# Fitting a nanobody to the helices of an HPr protein

A helical surface rich in alanine poses a chemical problem: its short side chains give a binder little to grip. The site here, on an HPr family phosphocarrier protein from Collinsella, mixed such alanines with leucines, methionines and a few polar and aromatic groups, all of which a nanobody's loops had to accommodate at once.

Target sequence: MIEFSHVISDAEGLHARPVALVASAVHPWESSVTVTCRGASTSARDLMGLMGLCARRGDELAVRVEGPDEEACAAALREVFTF

Starting nanobody: QVQLQESGGGLVAAGGSLRLSCAASGNISSLNWMGWYRQAPGKERELVASILINGVTTYADSVKGRFTISRDNAKNTVYLAMASLKPEDTAVYYCAAVSVDTVDWGGPPGGMEEYWGQGTQVTVSS

Computed backbone of the complex, before any changes:
């Protein structure tokens, strides 16, 4: 199990563009990826769930990666949490 | 619909090089992820390399340092440069891509769709 966090700097928060990038980055991996913001959680594979977090600039996203390929998955995901 | 067409496979001696290409055509909005898988006879298909629209790459451990993935976003084409080829690299190589339909940057994204090529044979002789 691997965890990391990211504080959103994008003025529009977790909008459709970063949501699409995150979901695309998770695509090839088998690991479960959970994103949590202010106590609400969703799968990184759930485009509508990610939008529904309504995360804004300054919010902290906690990312949990768990599975057989978690190290490679987490490494790839860290590269896309730059919004 | 998006169609993927691979090219560049063939027979090569061990230690040699090949460059695979995969061109996407059709109703293309955005290919957020493109990648190469391979499948040797009697084995499961495995991810070889992938590249995201923002340039982030991933490689299988067995090909690191020998293979390089790249993409040309203007041509919707992904490439796999393969060097120092070994007999164990022998497989059918498949191109794959994922799009996410974003109808409006202010609205929710559409669906996620996955596309596959027909495959191209790479044979590395000892």
């Amino acid at each position: 199990m691997i965890e990391f966090s990211h504080v959103i700097s994008d003025a529009e928060g977790l909008h459709a563009r970063p949501v699409a990038l995150v979901a695309s980055a998770v695509h090839p991996w088998e690991s479960s990826v959970t994103v949590t913001c202010r106590g609400a959680s969703t799968s990184a594979r759930d485009l509508m769930g990610l939008m529904g977090l309504c995360a804004r600039r300054g919010d902290e996203l906690a990312v949990r990666v768990e599975g057989p390929d978690e190290e490679a998955c987490a490494a790839a995901l860290r590269e896309v949490f730059t919004f | 619909q998006v169609q993927l067409q691979e090219s560049g496979g063939g027979l090569v001696a061990a230690g040699g090089s090949l460059r695979l290409s995969c061109a996407a055509s059709g109703n293309i909005s955005s290919l957020n992820w493109m990648g190469w898988y391979r499948q040797a006879p009697g084995k499961e298909r495995e991810l070889v390399a992938s590249i995201l629209i923002n340039g982030v790459t991933t490689y299988a451990d067995s090909v690191k340092g020998r293979f390089t993935i790249s993409r040309d976003n203007a041509k919707n084409t992904v490439y796999l440069a393969m060097a120092s080829l070994k007999p164990e690299d022998t497989a059918v190589y498949y191109c794959a891509a994922v799009s996410v339909d974003t109808v409006d940057w202010g609205g929710p994204p559409g669906g996620m769709e996955e596309y596959w090529g027909q495959g191209t044979q790479v044979t590395v002789s000892s």

Every structure and binding effect described here was computed, not measured. Numbering runs sequentially along each chain and follows no antibody scheme. Each step was built on, and compared with, the best design so far, called the working design.

## Contacts across the three loops

Step 1 gave the nanobody serine in place of Trp33, tryptophan in place of Asn54, and tyrosines in place of Thr58 and Gly111. The set was predicted to be severely damaging. Trp33 in CDR1 had covered target Ser24, His27 and Pro28, while Asn54 and Thr58 in CDR2 had met target Leu21 and Trp29. The variant could not be placed reliably, and losing the broad Trp33 ring was only one possible cause.

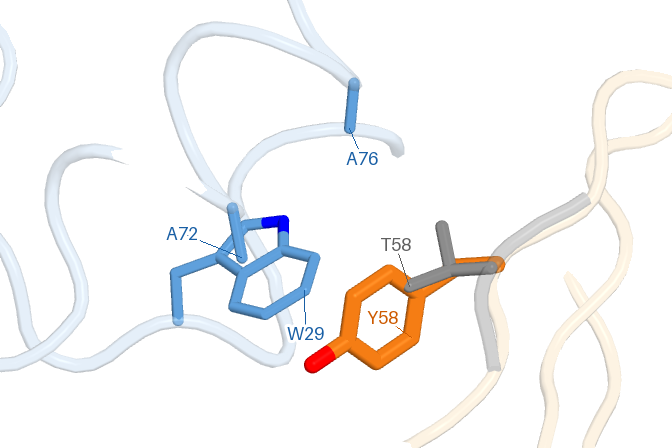
Tyrosine in place of Thr58, overlaid on the earlier pose near target Trp29, Ala72 and Ala76, with the old side chain gray, the new one orange and target residues blue. Dashes in these pictures mark polar contacts in a single prediction; a bond that most other predictions lack is treated as absent in the text.

Step 2 combined tyrosines in place of Asn54 and Asp104, serine in place of Pro109 and proline in place of Met112. It was far inferior by the score, with no trustworthy binding geometry. In CDR3, Pro109 had rested on target Leu47 and Met51, and Met112 on target Ala23 and His27. Removing one proline and adding another may have reshaped the loop.

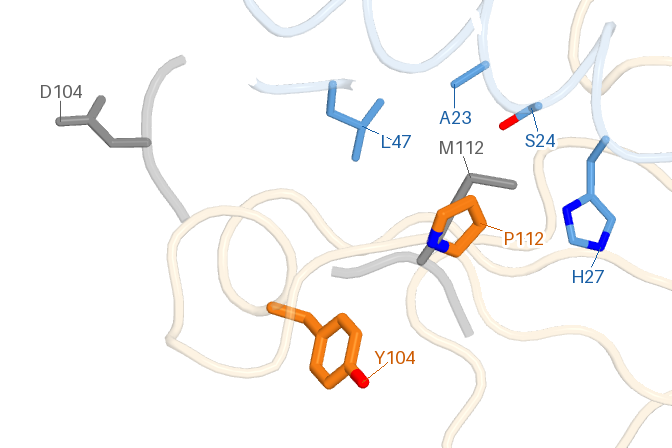
Proline in place of Met112 and tyrosine in place of Asp104, with target Ala23, Ser24, His27 and Leu47.

## Around target Ser24 and His27

Lysine in place of Glu114, step 3, was predicted to be beneficial and entered the working design. Glutamate had hydrogen-bonded to target His27. Lysine lay against that ring without the bond, and binder Thr58 lost contact with target Trp29. These contacts did not explain the gain, though a positive charge may have suited this acidic target.

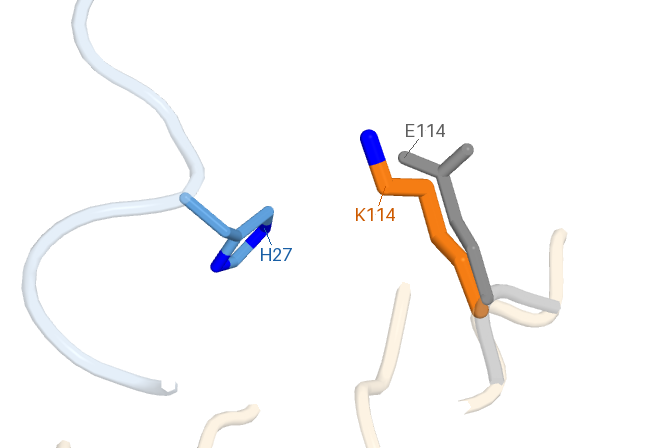
Lysine in place of Glu114, beside target His27.

Step 4, isoleucine in place of Asn32, was predicted to be deleterious. Asparagine had only grazed target Ala20 and Ser24, whereas isoleucine pressed against both and against target Leu21. The added contact perhaps failed to make up for losing a polar group beside the serine.

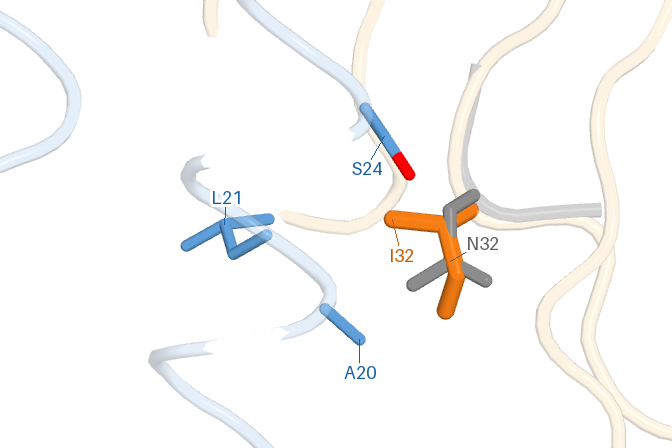
Isoleucine in place of Asn32, with target Ala20, Leu21 and Ser24.

Step 5 put alanine in place of Val98, isoleucine in place of Val103, lysine in place of Gly110 and arginine in place of Lys114. The variant was predicted to bind far worse and yielded no dependable complex. Val98 and Lys114 had both touched target His27, while the other two lacked lasting contacts, so disturbed packing at the histidine was plausible but unproven.

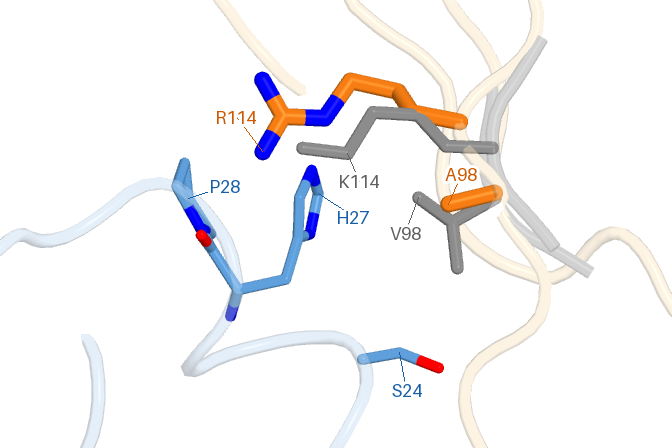
Arginine in place of Lys114 and alanine in place of Val98, overlaid on the earlier pose near target Ser24, His27 and Pro28.

## CDR2 and the helix bearing target Glu79

With phenylalanine in place of Val56, step 6 was inferior by the score. Valine had touched target Glu79, and the larger ring also reached target Ala75 and Ala76. Aromatic rings often lie well over alanines, so the contacts offered no clear reason for the decline.

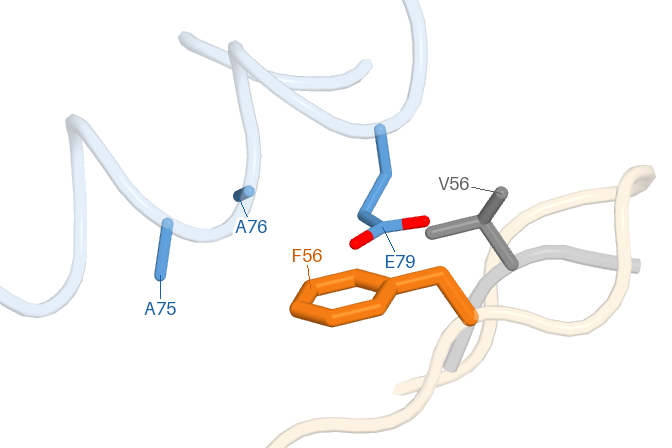
Phenylalanine in place of Val56, with target Ala75, Ala76 and Glu79.

## CDR3 and the nonpolar patch

Leucine in place of Met112, step 7, was predicted to be neutral and was not kept. Methionine had sat against target Ala23 and His27, whereas the shorter leucine merely brushed them and target Ser24. Close packing here appeared dispensable.

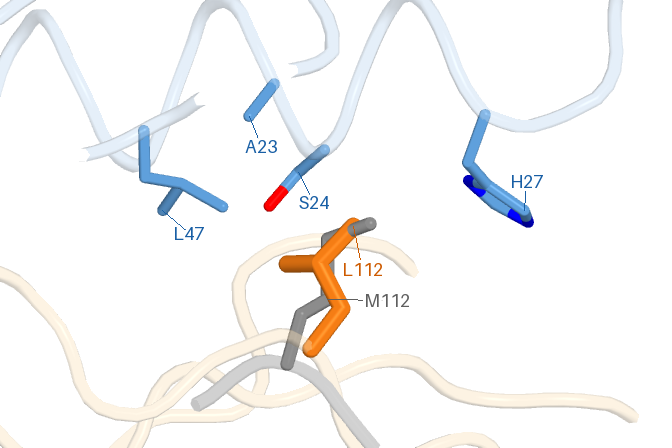
Leucine in place of Met112, with target Ala23, Ser24, His27 and Leu47.

Step 8 introduced isoleucine in place of Val98, asparagine in place of Asp104 and phenylalanine in place of Gly106. Together they were predicted to be damaging. Ile98 still met target His27, Asn104 made no lasting contact, and Phe106 reached target Met51. Binder Met112 replaced Val100 against target Leu47, suggesting a loop adjustment that could not be pinned on one mutation.

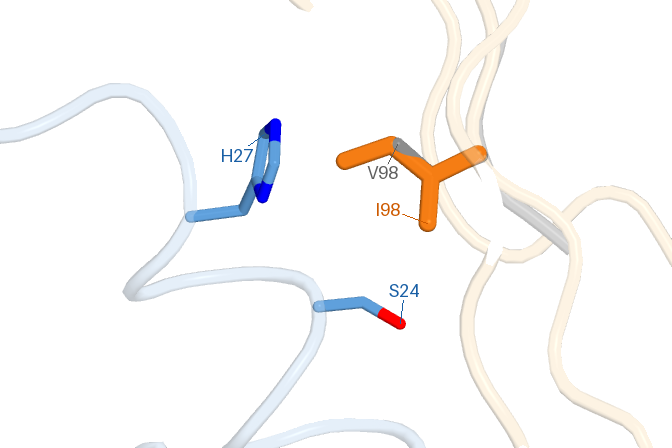
Isoleucine in place of Val98, with target Ser24 and His27.

In step 9, lysine in place of Gly107 was predicted to be tolerated, without a gain that would change the working design. Neither residue engaged the target steadily, which probably explained the indifference.

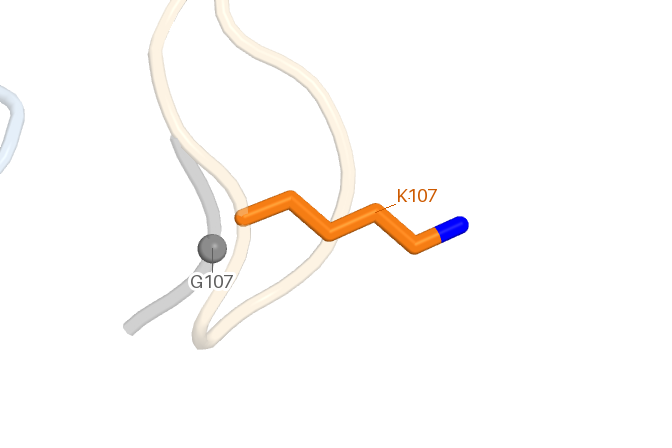
Lysine in place of Gly107, with no target residue near enough to draw.

Step 10 brought arginine in place of Gly107, tyrosine in place of Pro108 and serine in place of Gly111. The trio was predicted to be advantageous and was carried forward. Pro108 had only skimmed target Met48, but Tyr108 settled on target Met51. Arg107 lightly touched target Ala16 and Met51, Ser111 had no steady partner, and binder Pro109 gained target Ala16. Aromatic rings pair well with methionine, which may have helped, although the tyrosine was never tested alone.

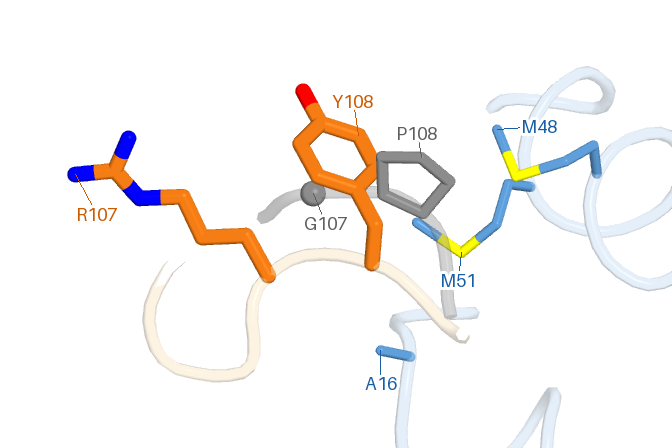
Tyrosine in place of Pro108 and arginine in place of Gly107, with target Ala16, Met48 and Met51.

## The central helix and its neighbors

Glycine in place of Leu52, step 11, was predicted to be strongly deleterious. This CDR2 leucine had spanned target Leu21, Ser24 and Ala25, and without it no reliable placement emerged. As a lone mutation, it pointed to a need for nonpolar bulk here, though glycine may also have loosened the backbone.

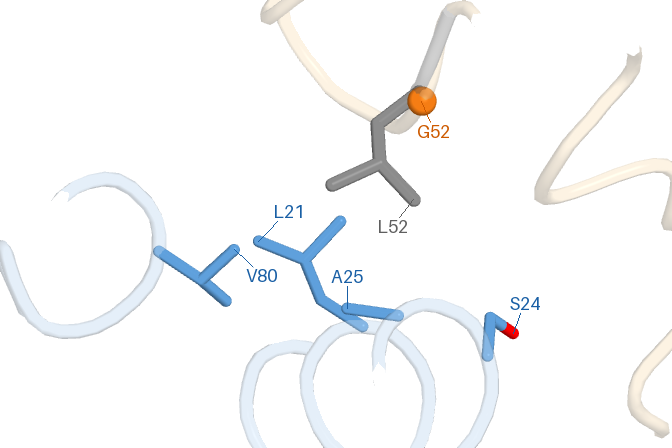
Glycine in place of Leu52, overlaid on the earlier pose near target Leu21, Ser24, Ala25 and Val80.

Step 12 used isoleucine in place of Val100, glycine in place of Tyr108, and tyrosines in place of Pro109 and Ser111. This design was predicted to bind worse. Ile100 added target Ser24 to its contacts, and Tyr111 grazed target Leu47. However, Tyr108 and Pro109 had together covered target Ala16, Leu47, Met48 and Met51, and their replacements only brushed Met48. Poorer coverage of that greasy patch was a likely cost.

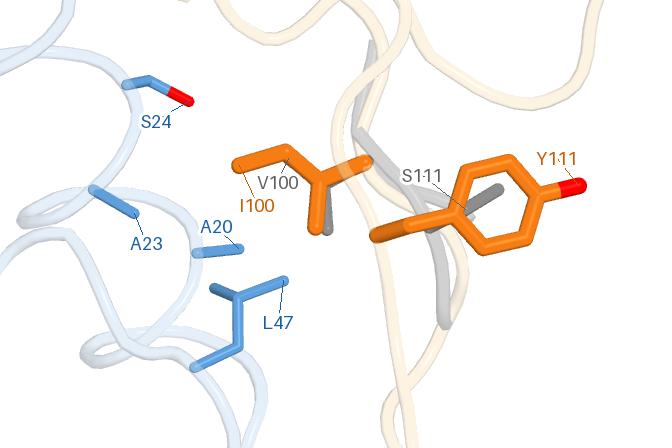
Isoleucine in place of Val100 and tyrosine in place of Ser111, with target Ala20, Ala23, Ser24 and Leu47.

Leucine in place of Met112 returned in step 13 and was level by the score, so methionine stayed. Both side chains rested on target Ala23, apparently doing much the same job.

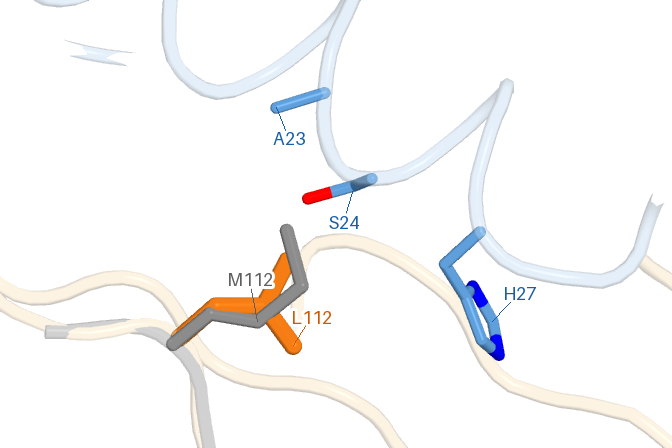
Leucine in place of Met112, with target Ala23, Ser24 and His27.

Step 14 joined glutamine in place of Trp33 with leucines in place of Arg107 and Met112. The combination was predicted to be highly damaging, and its position on the target was uncertain. Since Leu112 alone had been neutral, suspicion fell on the other two, especially the loss of tryptophan's flat face from target Ser24, His27 and Pro28.

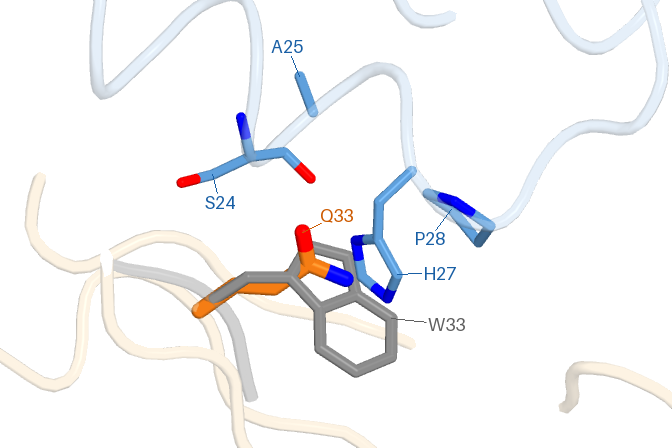
Glutamine in place of Trp33, overlaid on the earlier pose near target Ser24, Ala25, His27 and Pro28.

## From target His27 and Trp29 across to Glu79

Step 15 set isoleucine in place of Leu31, phenylalanine in place of Val56, histidine in place of Thr58 and leucine in place of Met112. It was superior by the score and became the working design. Phe56 extended valine's contact with target Glu79 to Ala75 and Ala76. His58 leaned on target Trp29, whereas threonine had most recently met target Ala76. Ile31 had no steady contact, and Leu112 stayed on target Ala23.

New hydrogen bonds linked binder Asn32 to target Ser24, and binder Asn54 to the backbone of target Glu79. Phe56 had been unfavorable alone in step 6 with the same contacts, so either its surroundings changed its value or the other mutations outweighed it.

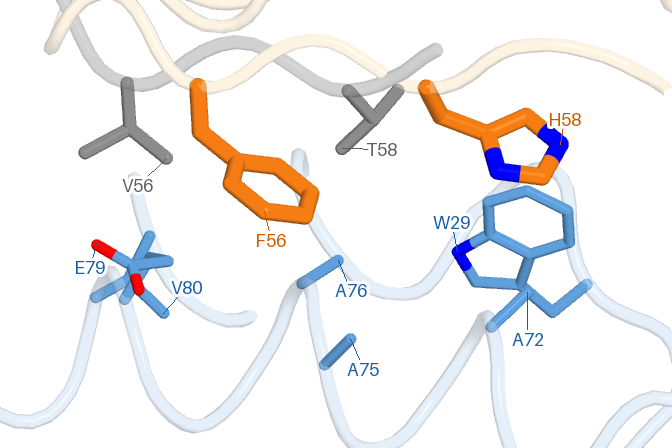
Phenylalanine in place of Val56 and histidine in place of Thr58, with target Trp29, Ala75, Ala76 and Glu79.

Step 16 put leucine in place of Phe56, proline in place of Val98 and phenylalanine in place of Leu112. Predicted binding was much worse. The nanobody shifted, Leu56 kept only target Ala76, and Pro98 lost valine's hold on target His27, although Phe112 reached that ring. The hydrogen bond from binder Asn54 also vanished. Proline may have distorted the base of CDR3, but its effect was not isolated.

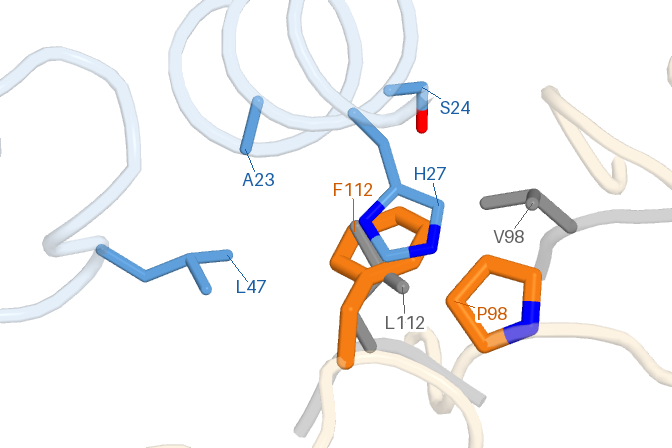
Phenylalanine in place of Leu112 and proline in place of Val98, with target Ala23, Ser24, His27 and Leu47.

Step 17 tried proline in place of Trp33, alanine in place of Phe56, tyrosine in place of His58 and leucine in place of Val98. It was far inferior by the score and gave no convincing complex. The old side chains had covered target Ser24, His27, Pro28, Trp29 and the Glu79 helix, so several supports were probably disturbed at once.

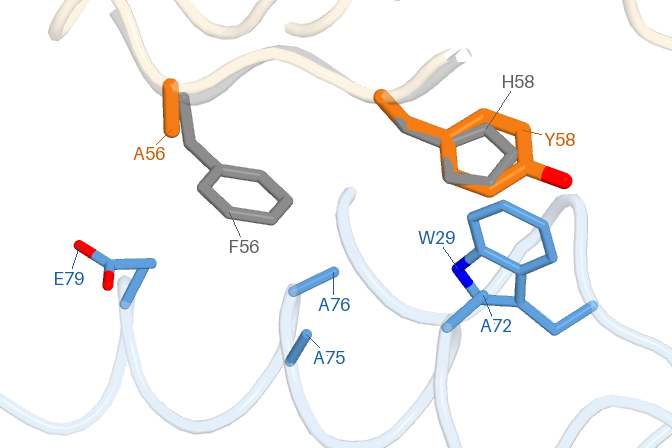
Alanine in place of Phe56 and tyrosine in place of His58, overlaid on the earlier pose near target Trp29, Ala75, Ala76 and Glu79.

## The whole interface

The best design came from step 15 and retained the mutations of steps 3 and 10. It was predicted to bind far better than the starting nanobody, with a confidently modelled interface.

Final nanobody: QVQLQESGGGLVAAGGSLRLSCAASGNISSINWMGWYRQAPGKERELVASILINGFTHYADSVKGRFTISRDNAKNTVYLAMASLKPEDTAVYYCAAVSVDTVDWGRYPGSLEKYWGQGTQVTVSS

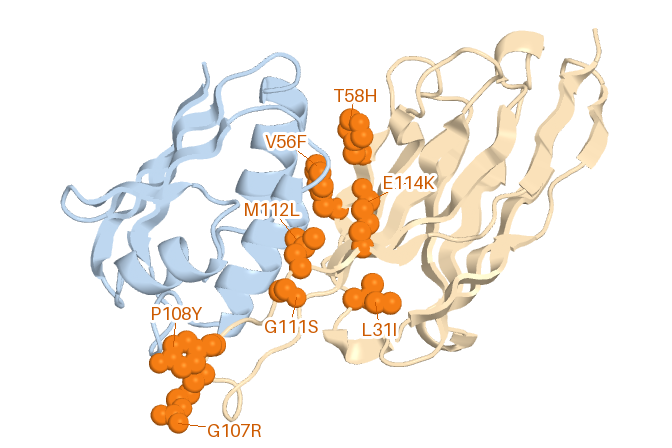
The final complex, with the target pale blue, the binder pale orange and side chains that differ from the start as orange spheres.

The predictions favored nonpolar cover along the target's central helix: binder Trp33 over His27 and Pro28, Leu52 on Ala25, Val98 on Ser24 and His27, and Val100 on Ala20. On one flank, they favored binder Tyr108 and the compact Pro109 against the methionine patch. On the other, rings at binder positions 56 and 58 met the Glu79 helix and Trp29, though they were favored only within a larger set of mutations.

Among the binder's polar residues, lysine was preferred to glutamate at 114, and Asn32 and Asn54 supplied hydrogen bonds. Position 112 accepted methionine or leucine. The clearest things to avoid were glycine at 52 and isoleucine at 32. Every combination that replaced Trp33, Val98 or Pro109 was also predicted to bind worse, although none of those positions was changed alone.